Nanobody replacements against 4-oxalocrotonate tautomerase

The target is bacterial 4-oxalocrotonate tautomerase: MATVIVLANTSLNEAHKKRFVEEIGTAVTESLQLPPQLKSITLQEFPRSNSTPKDYEEITFFVYTAPGKPVEAKRALVRNIQLTAERVLAGVNVKTIVIIKEHGDENVGVGGQLRLDQVQA

The starting nanobody, numbered sequentially rather than by an antibody scheme: QVQLVESGGGVVQPGRSLRLSCAASGFIFSDDIDGWYRQAPGKQRELVAYIPLDTGTARYADSVKGRFTISRDNSKNTMYLQMNSLKPEDTAVYYCARILVPVSDYIYWGQGTQVTVSS

This is the structural model for those sequences.
Amino acid sequence: MATVIVLANTSLNEAHKKRFVEEIGTAVTESLQLPPQLKSITLQEFPRSNSTPKDYEEITFFVYTAPGKPVEAKRALVRNIQLTAERVLAGVNVKTIVIIKEHGDENVGVGGQLRLDQVQA
Amino acid sequence: QVQLVESGGGVVQPGRSLRLSCAASGFIFSDDIDGWYRQAPGKQRELVAYIPLDTGTARYADSVKGRFTISRDNSKNTMYLQMNSLKPEDTAVYYCARILVPVSDYIYWGQGTQVTVSS
């Protein structure tokens, strides 16, 4: 899975939230050249009182992915996330912050077992 | 470990066909995805076709839809890419891949096979 945690000061209605999550998922999997079923997007919204005030809408994306993605794919990722946020949040001055975290199989557990142990069996 | 070995690349004229094979050895998870990627000179490696092991429902990039067919022979643990109506823009190194699912998006790669389409 390309797992993404999104932190935002938004009050989008349910339809806009669904669209945002879906389109971010598409941007992530297409930029990383992954099948679309590998997307895993979670949006956490919070009130503006819970964040530093800014003159723009800041949205932070923590993108967790396996190692081996080339820098050019990461360039596409950060650019496409910004473009998608601008399109979905039309009329909002949005700035996306993308933090990419790579994790090896020794740092991923599924069902109580490390991926390292599953791939070596 | 998972090991992947491609074969079937070569030089062909436009309009011709090639069939790539990918022999896999090692473990198999029922929800993994087998795929073919390609990388043209100076370009990003791109996903061309894939087939999830659990559903068997093939999917394709728009640039190859209708011309390429991915399939598996489960008894041989071998995946194929049938490439018809080849065009010069299909020239690339083709890699077979096993994509791990769920949580991890780690990809096991073959060493690649060159496909060159030229007159």
């Amino acid at each position: 899975m390309a797992t993404v945690i999104v932190l935002a000061n938004t009050s989008l209605n349910e339809a806009h939230k669904k669209r945002f999550v879906e389109e971010i998922g598409t941007a992530v999997t297409e930029s990383l050249q992954l099948p679309p079923q590998l997307k895993s997007i979670t949006l956490q919204e919070f009130p503006r009182s819970n964040s530093t005030p800014k003159d723009y809408e800041e949205i932070t994306f923590f993108v967790y992915t396996a190692p081996g993605k080339p820098v050019e794919a990461k360039r596409a990722l950060v650019r496409n996330i910004q473009l998608t946020a601008e399109r979905v949040l039309a009329g909002v001055n949005v700035k996306t912050i993308v933090i990419i975290k790579e994790h090896g199989d020794e740092n991923v557990g599924v069902g109580g077992q490390l991926r390292l142990d599953q791939v070596q069996a | 470990q998972v090991q992947l070995v491609e074969s079937g690349g070569g030089v062909v004229q436009p309009g011709r066909s090639l069939r790539l094979s990918c022999a896999a050895s090692g473990f198999i998870f029922s929800d993994d995805i087998d795929g073919w990627y390609r990388q043209a000179p100076g370009k990003q490696r791109e996903l061309v076709a894939y087939i999830p092991l659990d559903t068997g429902t093939a999917r394709y990039a728009d640039s190859v839809k209708g011309r390429f067919t991915i399939s598996r022979d489960n008894s041989k643990n071998t995946m194929y890419l049938q490439m018809n109506s080849l065009k010069p823009e299909d020239t690339a190194v083709y890699y077979c891949a096993r994509i791990l699912v769920p949580v991890s998006d780690y990809i096991y790669w073959g060493q690649g096979t060159q496909v060159t389409v030229s007159s």

Every structure and binding effect here comes from a computed model of the complex, not from measurement.

1. What is your call on the binder replacements F29→Y and D105→E: keep, cut, or indifferent? Cut; predicted binding is far worse. In the starting design, F29 touches target Q118 and V119, while binder D105 hydrogen-bonds to target T65 and the A66 backbone and forms a salt bridge with K69. The mutant cannot be placed reliably on the target, so contacts cannot show which replacement is responsible. The starting design remains the incumbent, the best so far.

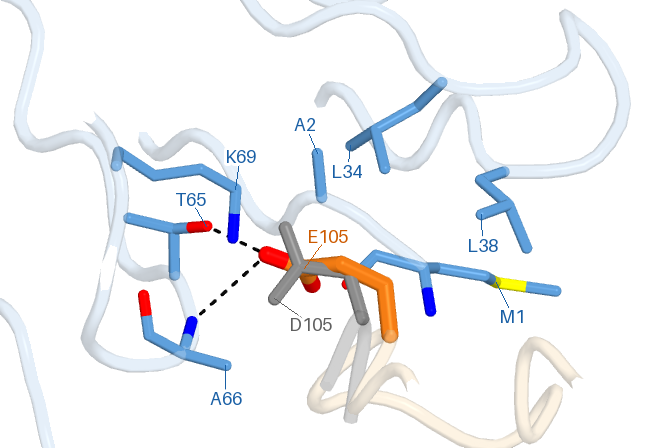
Binder D105→E, with the old side chain gray, the new one orange, and target residues including T65, A66 and K69 blue. The close-ups each come from a single predicted structure, whose polar contacts are dashed; the discussion ignores those that don't recur across predictions.

2. Will the target be bound less tightly after T57→E and L100→V? No, about equally tightly in the prediction. Binder position 57, in CDR2, makes no lasting contact either way. In CDR3, valine rests against target R115, which leucine only grazes, with no evident benefit. The incumbent stays.

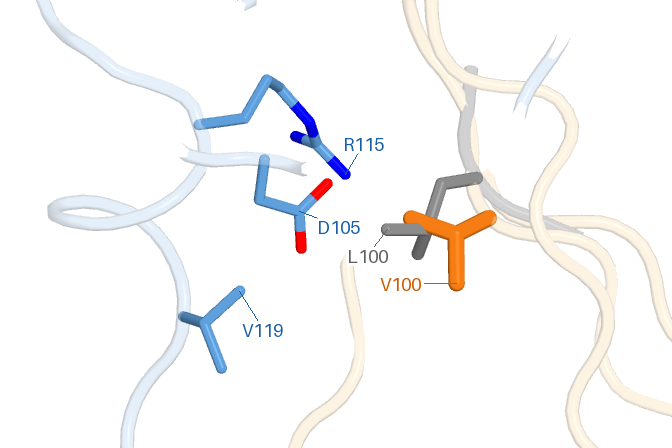
Binder L100→V beside target D105, R115 and V119.

3. Suppose V103→A and Y106→R enter the binder's CDR3. What happens to binding? It likely improves, and this mutant becomes the incumbent. Alanine keeps valine's contact with target V110 but gives up V108 and a backbone hydrogen bond to M1. Arginine preserves tyrosine's contact with target A66 and adds a salt bridge to the target's own D105. Binder Q1, V2 and G26 also engage the target's C-terminal end, while F29 loses target V119. The new charge pair plausibly helps, but this mutant cannot separate the two replacements.

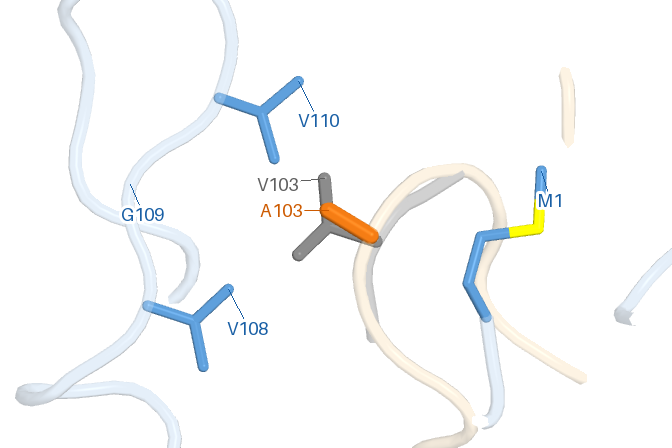
Binder V103→A beside target M1, V108 and V110.

4. Keep, cut, or indifferent: where does L100→Y belong? Keep; modelled binding improves, and tyrosine joins the incumbent. Both side chains lie against target R115, and a flat aromatic ring may suit arginine's flat, charged end better. Elsewhere, binder I107 gains contact with target L34, while the recent contacts from Q1, V2 and G26 disappear, suggesting that those are dispensable.

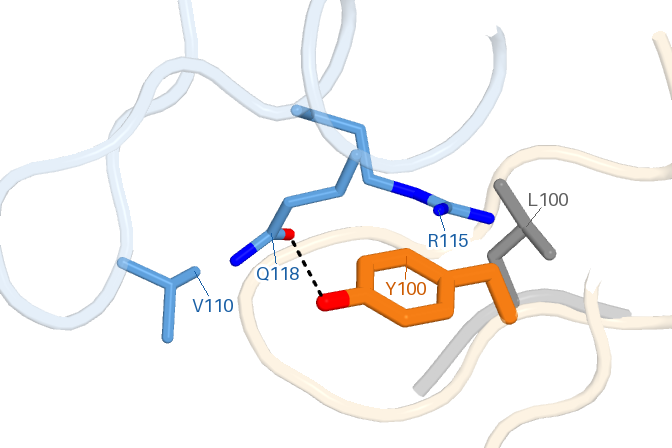
Binder L100→Y with target V110, R115 and Q118.

5. Does Y108→F loosen the binder's hold? No, the predicted hold is about the same. Removing the hydroxyl costs this CDR3 residue its hydrogen bond to target D105, and the ring meets target V119 instead. Binder R106 shifts its packing from target A66 to target D105, and I107 loses target L34. The trades appear to balance, and Y108 stays.

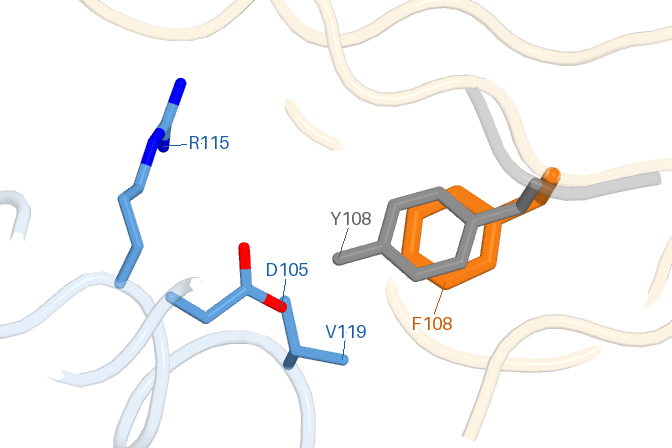
Binder Y108→F near target D105, R115 and V119.

6. What if the binder takes on S104→F and D105→V? Binding probably weakens a great deal. Phenylalanine exchanges serine's backbone bond with target M1 for contacts with target Y64, T65, A66, H103 and V108. Valine touches target M1, L34 and L38 but loses aspartate's bonds to T65, A66 and K69. The added packing seems a poor substitute for that polar network, though either replacement could contribute.

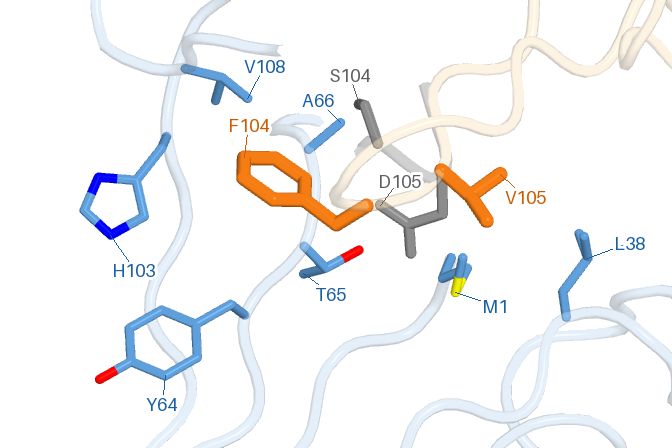
Binder S104→F and D105→V among target M1, L38, Y64, T65, A66, H103 and V108.

7. Would you keep F27→Y with D105→L, cut them, or shrug? Cut; computed binding falls sharply. In CDR1, position 27 goes from brushing target Q118 to resting on V119 and Q120. Leucine roughly matches aspartate's shape and still reaches target M1 and A2, but the hydrogen bonds to T65 and A66 and the salt bridge to K69 are gone. That loss is the likelier cause, although the pairing leaves it unproven.

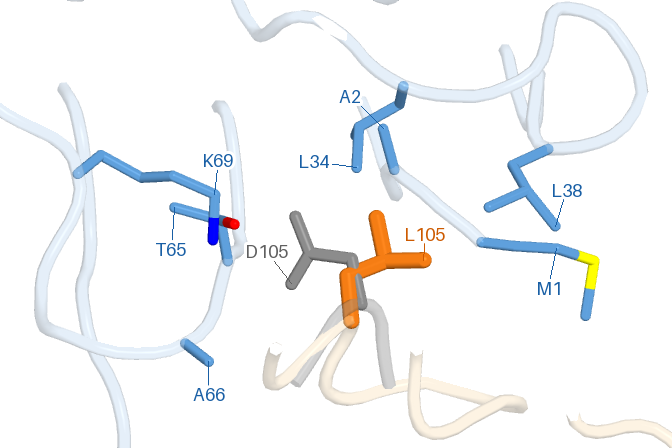
Binder D105→L with target M1, A2, T65, A66 and K69.

8. Is the target held less tightly after D105→W and Y108→I? Yes, far less tightly in the model. Tryptophan reaches a hydrophobic patch that includes target V28, L32, L34 and L38, but lacks aspartate's carboxylate bonds. Isoleucine drops tyrosine's hydrogen bond to target D105 and finds no steady partner. Broader hydrophobic contact does not rescue this pair.

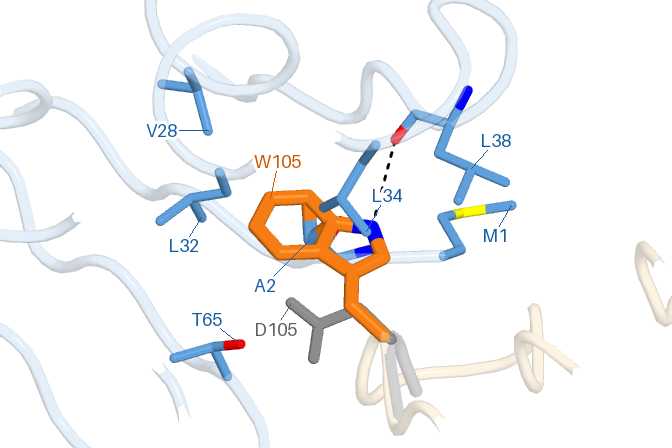
Binder D105→W among target V28, L32, L34 and L38.

9. Suppose the binder carries F27→R and Y100→Q. How does binding respond? It probably weakens. Arginine lies against target Q120, where phenylalanine only skims Q118, and glutamine touches target R115 just as tyrosine does. These contacts do not explain the decline, though losing either aromatic ring might matter.

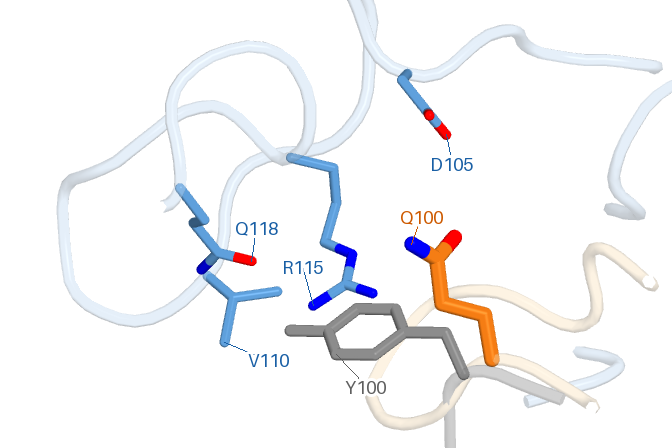
Binder Y100→Q near target D105, V110, R115 and Q118.

10. What is your verdict on S104→I: keep, cut, or indifferent? Cut; predicted binding worsens. Isoleucine gains contact with target T65, A66, H103 and V108, but the backbone bond with target M1 passes from binder position 104 to 105, and binder V101 loses target L38. The bulkier, branched side chain may nudge CDR3 out of its preferred position.

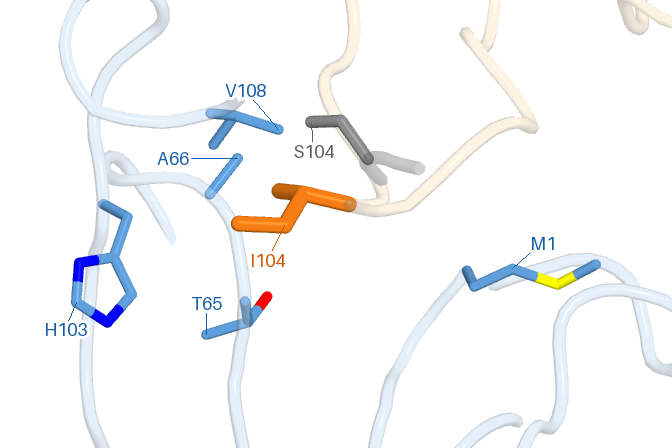
Binder S104→I with target M1, T65, A66, H103 and V108.

11. Will D105→M leave the target less tightly bound? Yes, much less tightly by prediction. Methionine retains contact with target M1, A2 and L34 and a backbone hydrogen bond to K69, but loses the salt bridge and the bonds to T65 and A66. Because this replacement comes alone, the drop traces to binder position 105, most likely to its missing carboxylate.

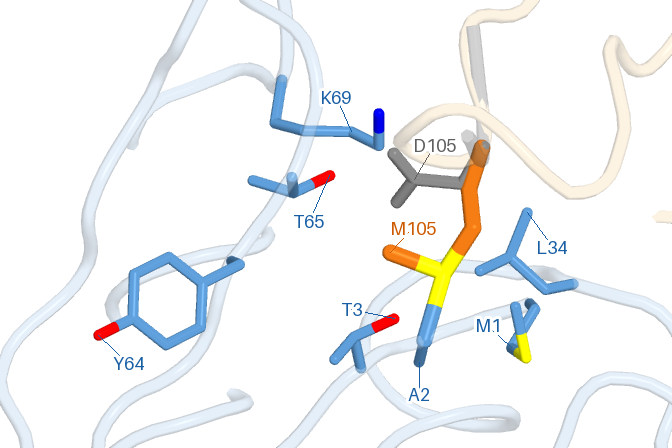
Binder D105→M among target M1, A2, L34, T65 and K69.

12. Imagine P102→T in the binder. What becomes of binding? It is expected to improve, and threonine enters the incumbent. Proline makes only glancing contact with target V110, whereas threonine's backbone hydrogen-bonds to target R115. Since the bond uses the main chain, the benefit may come from freeing CDR3 of proline's rigid ring.

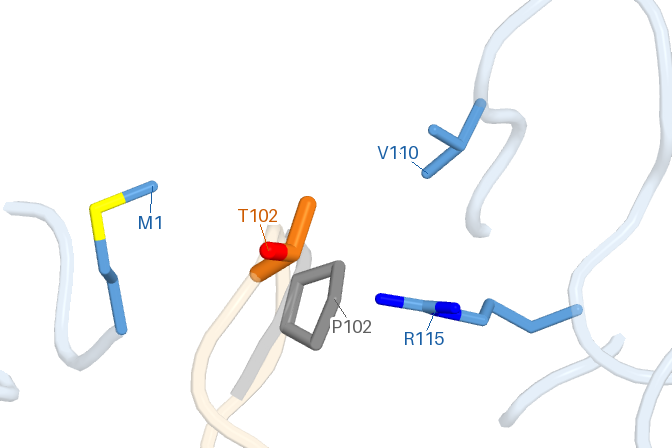
Binder P102→T beside target M1, V110 and R115.

13. Keep, cut, or indifferent for D105→N? Cut; modelled binding is far worse. Asparagine is nearly aspartate's size and still hydrogen-bonds to target T65, A66 and K69, but being neutral, it forms no salt bridge. Binder T102, S104 and I107 also lose their links to target R115, M1 and L34, respectively. The inference is that this site needs the negative charge itself.

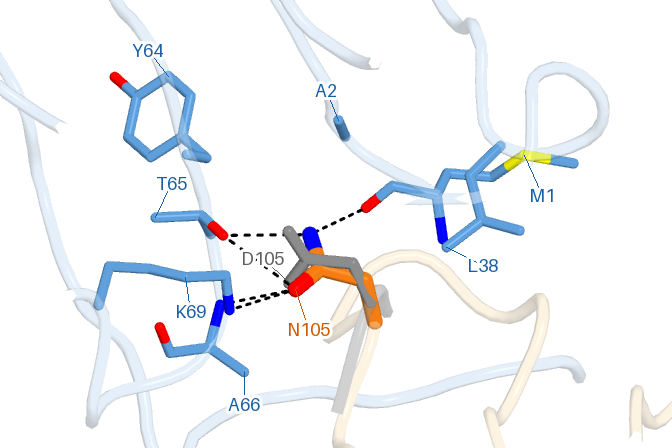
Binder D105→N with target M1, T65, A66 and K69.

14. Does the grip slacken with F27→L and S104→Y? Yes, the computed grip is much weaker. Position 27 trades faint contact with target Q118 and V119 for A121. Tyrosine keeps serine's backbone bond with target M1 and adds hydrogen bonds to target H103 and D105, while binder T102 loses target R115. Bulk at 104 may again disturb the loop, but the contacts do not fully explain so large a fall, and F27→L may share the blame.

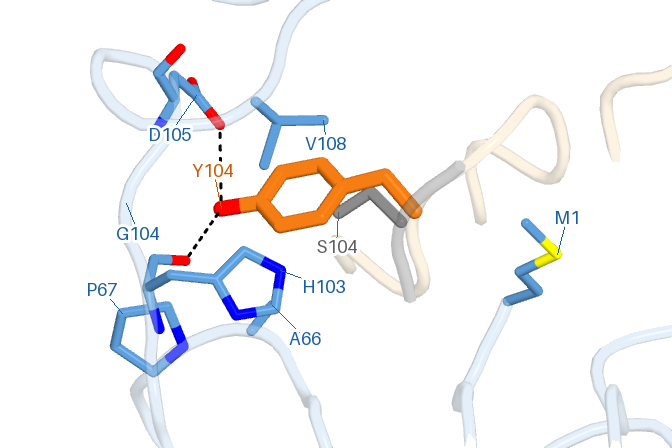
Binder S104→Y among target M1, A66, H103, D105 and V108.

15. Suppose Y100→K is introduced. What does binding do? It probably weakens. In the incumbent, tyrosine now leans on target V119. Lysine instead puts a positive charge near target R115, and binder I107 loses target L34. Repulsion between like charges is a reasonable explanation, perhaps compounded by the missing ring.

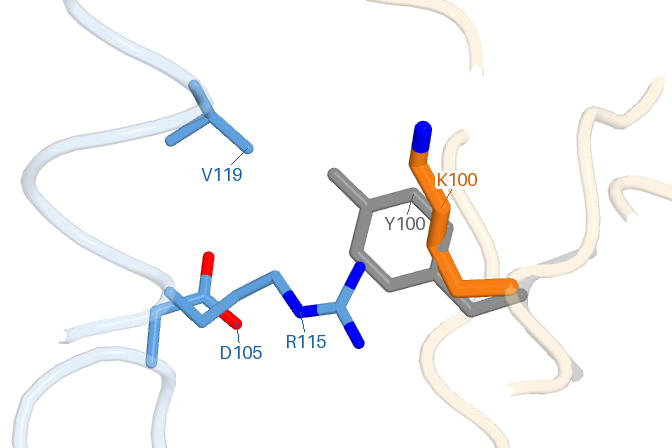
Binder Y100→K near target D105, R115 and V119.

16. How would you call A103→I: keep, cut, or indifferent? Cut; expected binding worsens. Alanine sits lightly against the target, while isoleucine presses on target V108 and V110 and makes a backbone bond with M1. Meanwhile, binder T102 loses its bond to target R115. A larger side chain here may cost the loop more than the added contact returns.

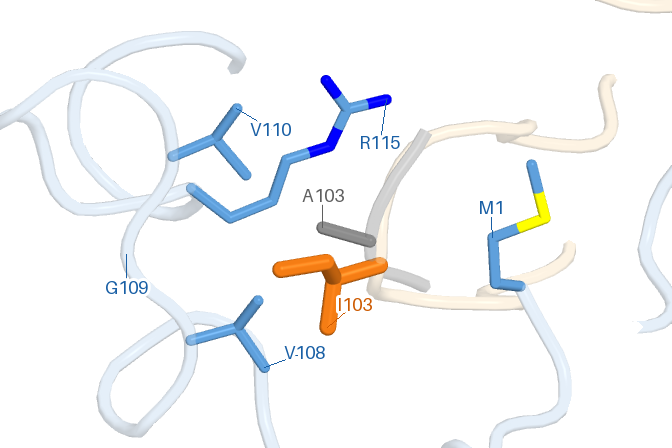
Binder A103→I with target M1, V108, V110 and R115.

17. Will binding be looser after D105→F? Yes, far looser in the prediction. Aspartate's bonds to target T65, A66 and K69 depend on chemistry that a large nonpolar ring cannot supply. No trustworthy arrangement of this complex emerges, so the mutant's own contacts are unknown.

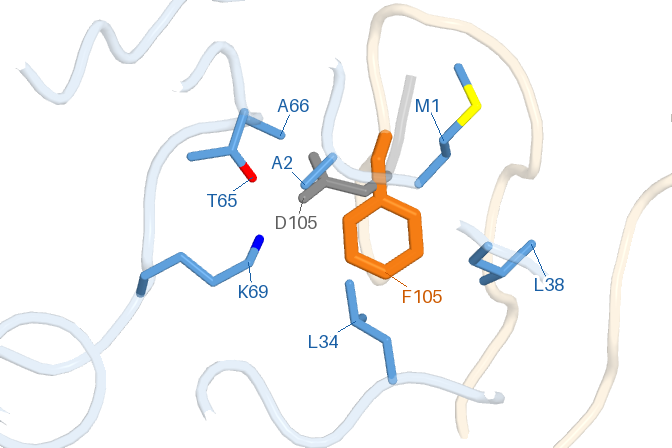
Binder D105→F with target M1, L34, T65, A66 and K69.

18. What happens to binding if the binder receives T102→E? Probably very little. Glutamate keeps the backbone bond to target R115, adds a salt bridge to it and touches target V110. The additions bring no clear gain, perhaps because pairing the charges only just repays the cost of taking them from water. T102 stays.

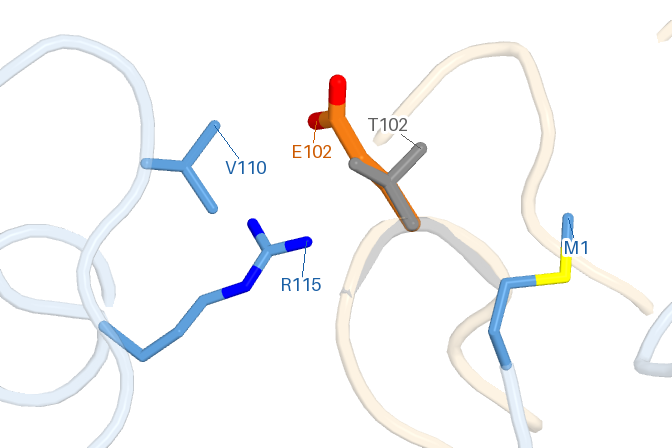
Binder T102→E beside target M1, V110 and R115.

19. Is A103→V one to keep, cut, or treat with indifference? Cut; predicted binding worsens. Restoring the original valine firms up contact with target V108 and V110, which alanine merely brushes, so the contacts alone do not explain the loss. This reversal does isolate a benefit from alanine and, like isoleucine, suggests that the position favors a small side chain.

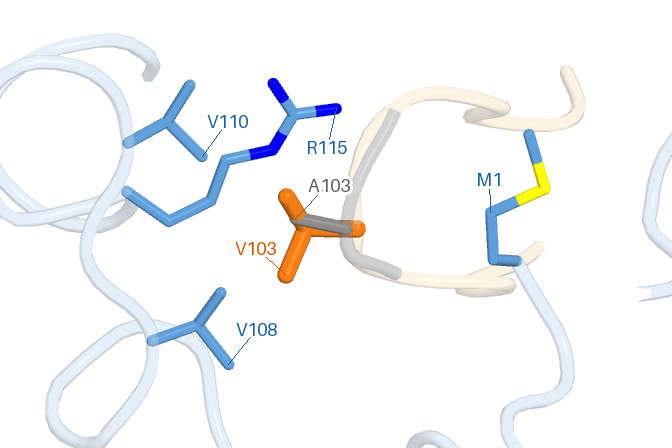
Binder A103→V with target M1, V108, V110 and R115.

The best design overall carries L100→Y, P102→T, V103→A and Y106→R, all in CDR3. Its interface is modelled with confidence, and its predicted binding is far better than that of the starting design.

Its sequence is: QVQLVESGGGVVQPGRSLRLSCAASGFIFSDDIDGWYRQAPGKQRELVAYIPLDTGTARYADSVKGRFTISRDNSKNTMYLQMNSLKPEDTAVYYCARIYVTASDRIYWGQGTQVTVSS

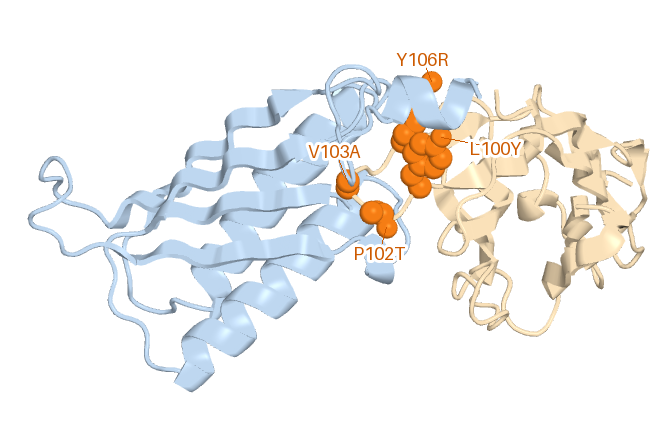
The whole final complex, with the target pale blue, the binder pale orange and the side chains that differ from the start as orange spheres.

What does this target want from a binder? Above all, the predictions favor aspartate at binder position 105, where a short, negatively charged side chain joins target T65, A66 and K69. Every mutant that replaces it fares far worse, even the one carrying only the closely related asparagine.

Around that anchor, they favor small residues at binder positions 103 and 104, and threonine or glutamate at 102, whose backbone can bond to target R115. Tyrosine does best at 100. Arginine at 106 pairs with target D105, although its contribution is never tested alone. Outside CDR3, binder I33, Y37, L47 and Y50 cover the target stretch from Q33 to Q37 in both the starting and final models, but their preferences remain untested.

The predictions argue against removing the charge at binder position 105, adding bulk at 103 or 104, or placing a positive charge at 100 beside target R115. They also caution against judging a replacement by the contacts it adds, since several mutants here touch more of the target and are still expected to bind less tightly.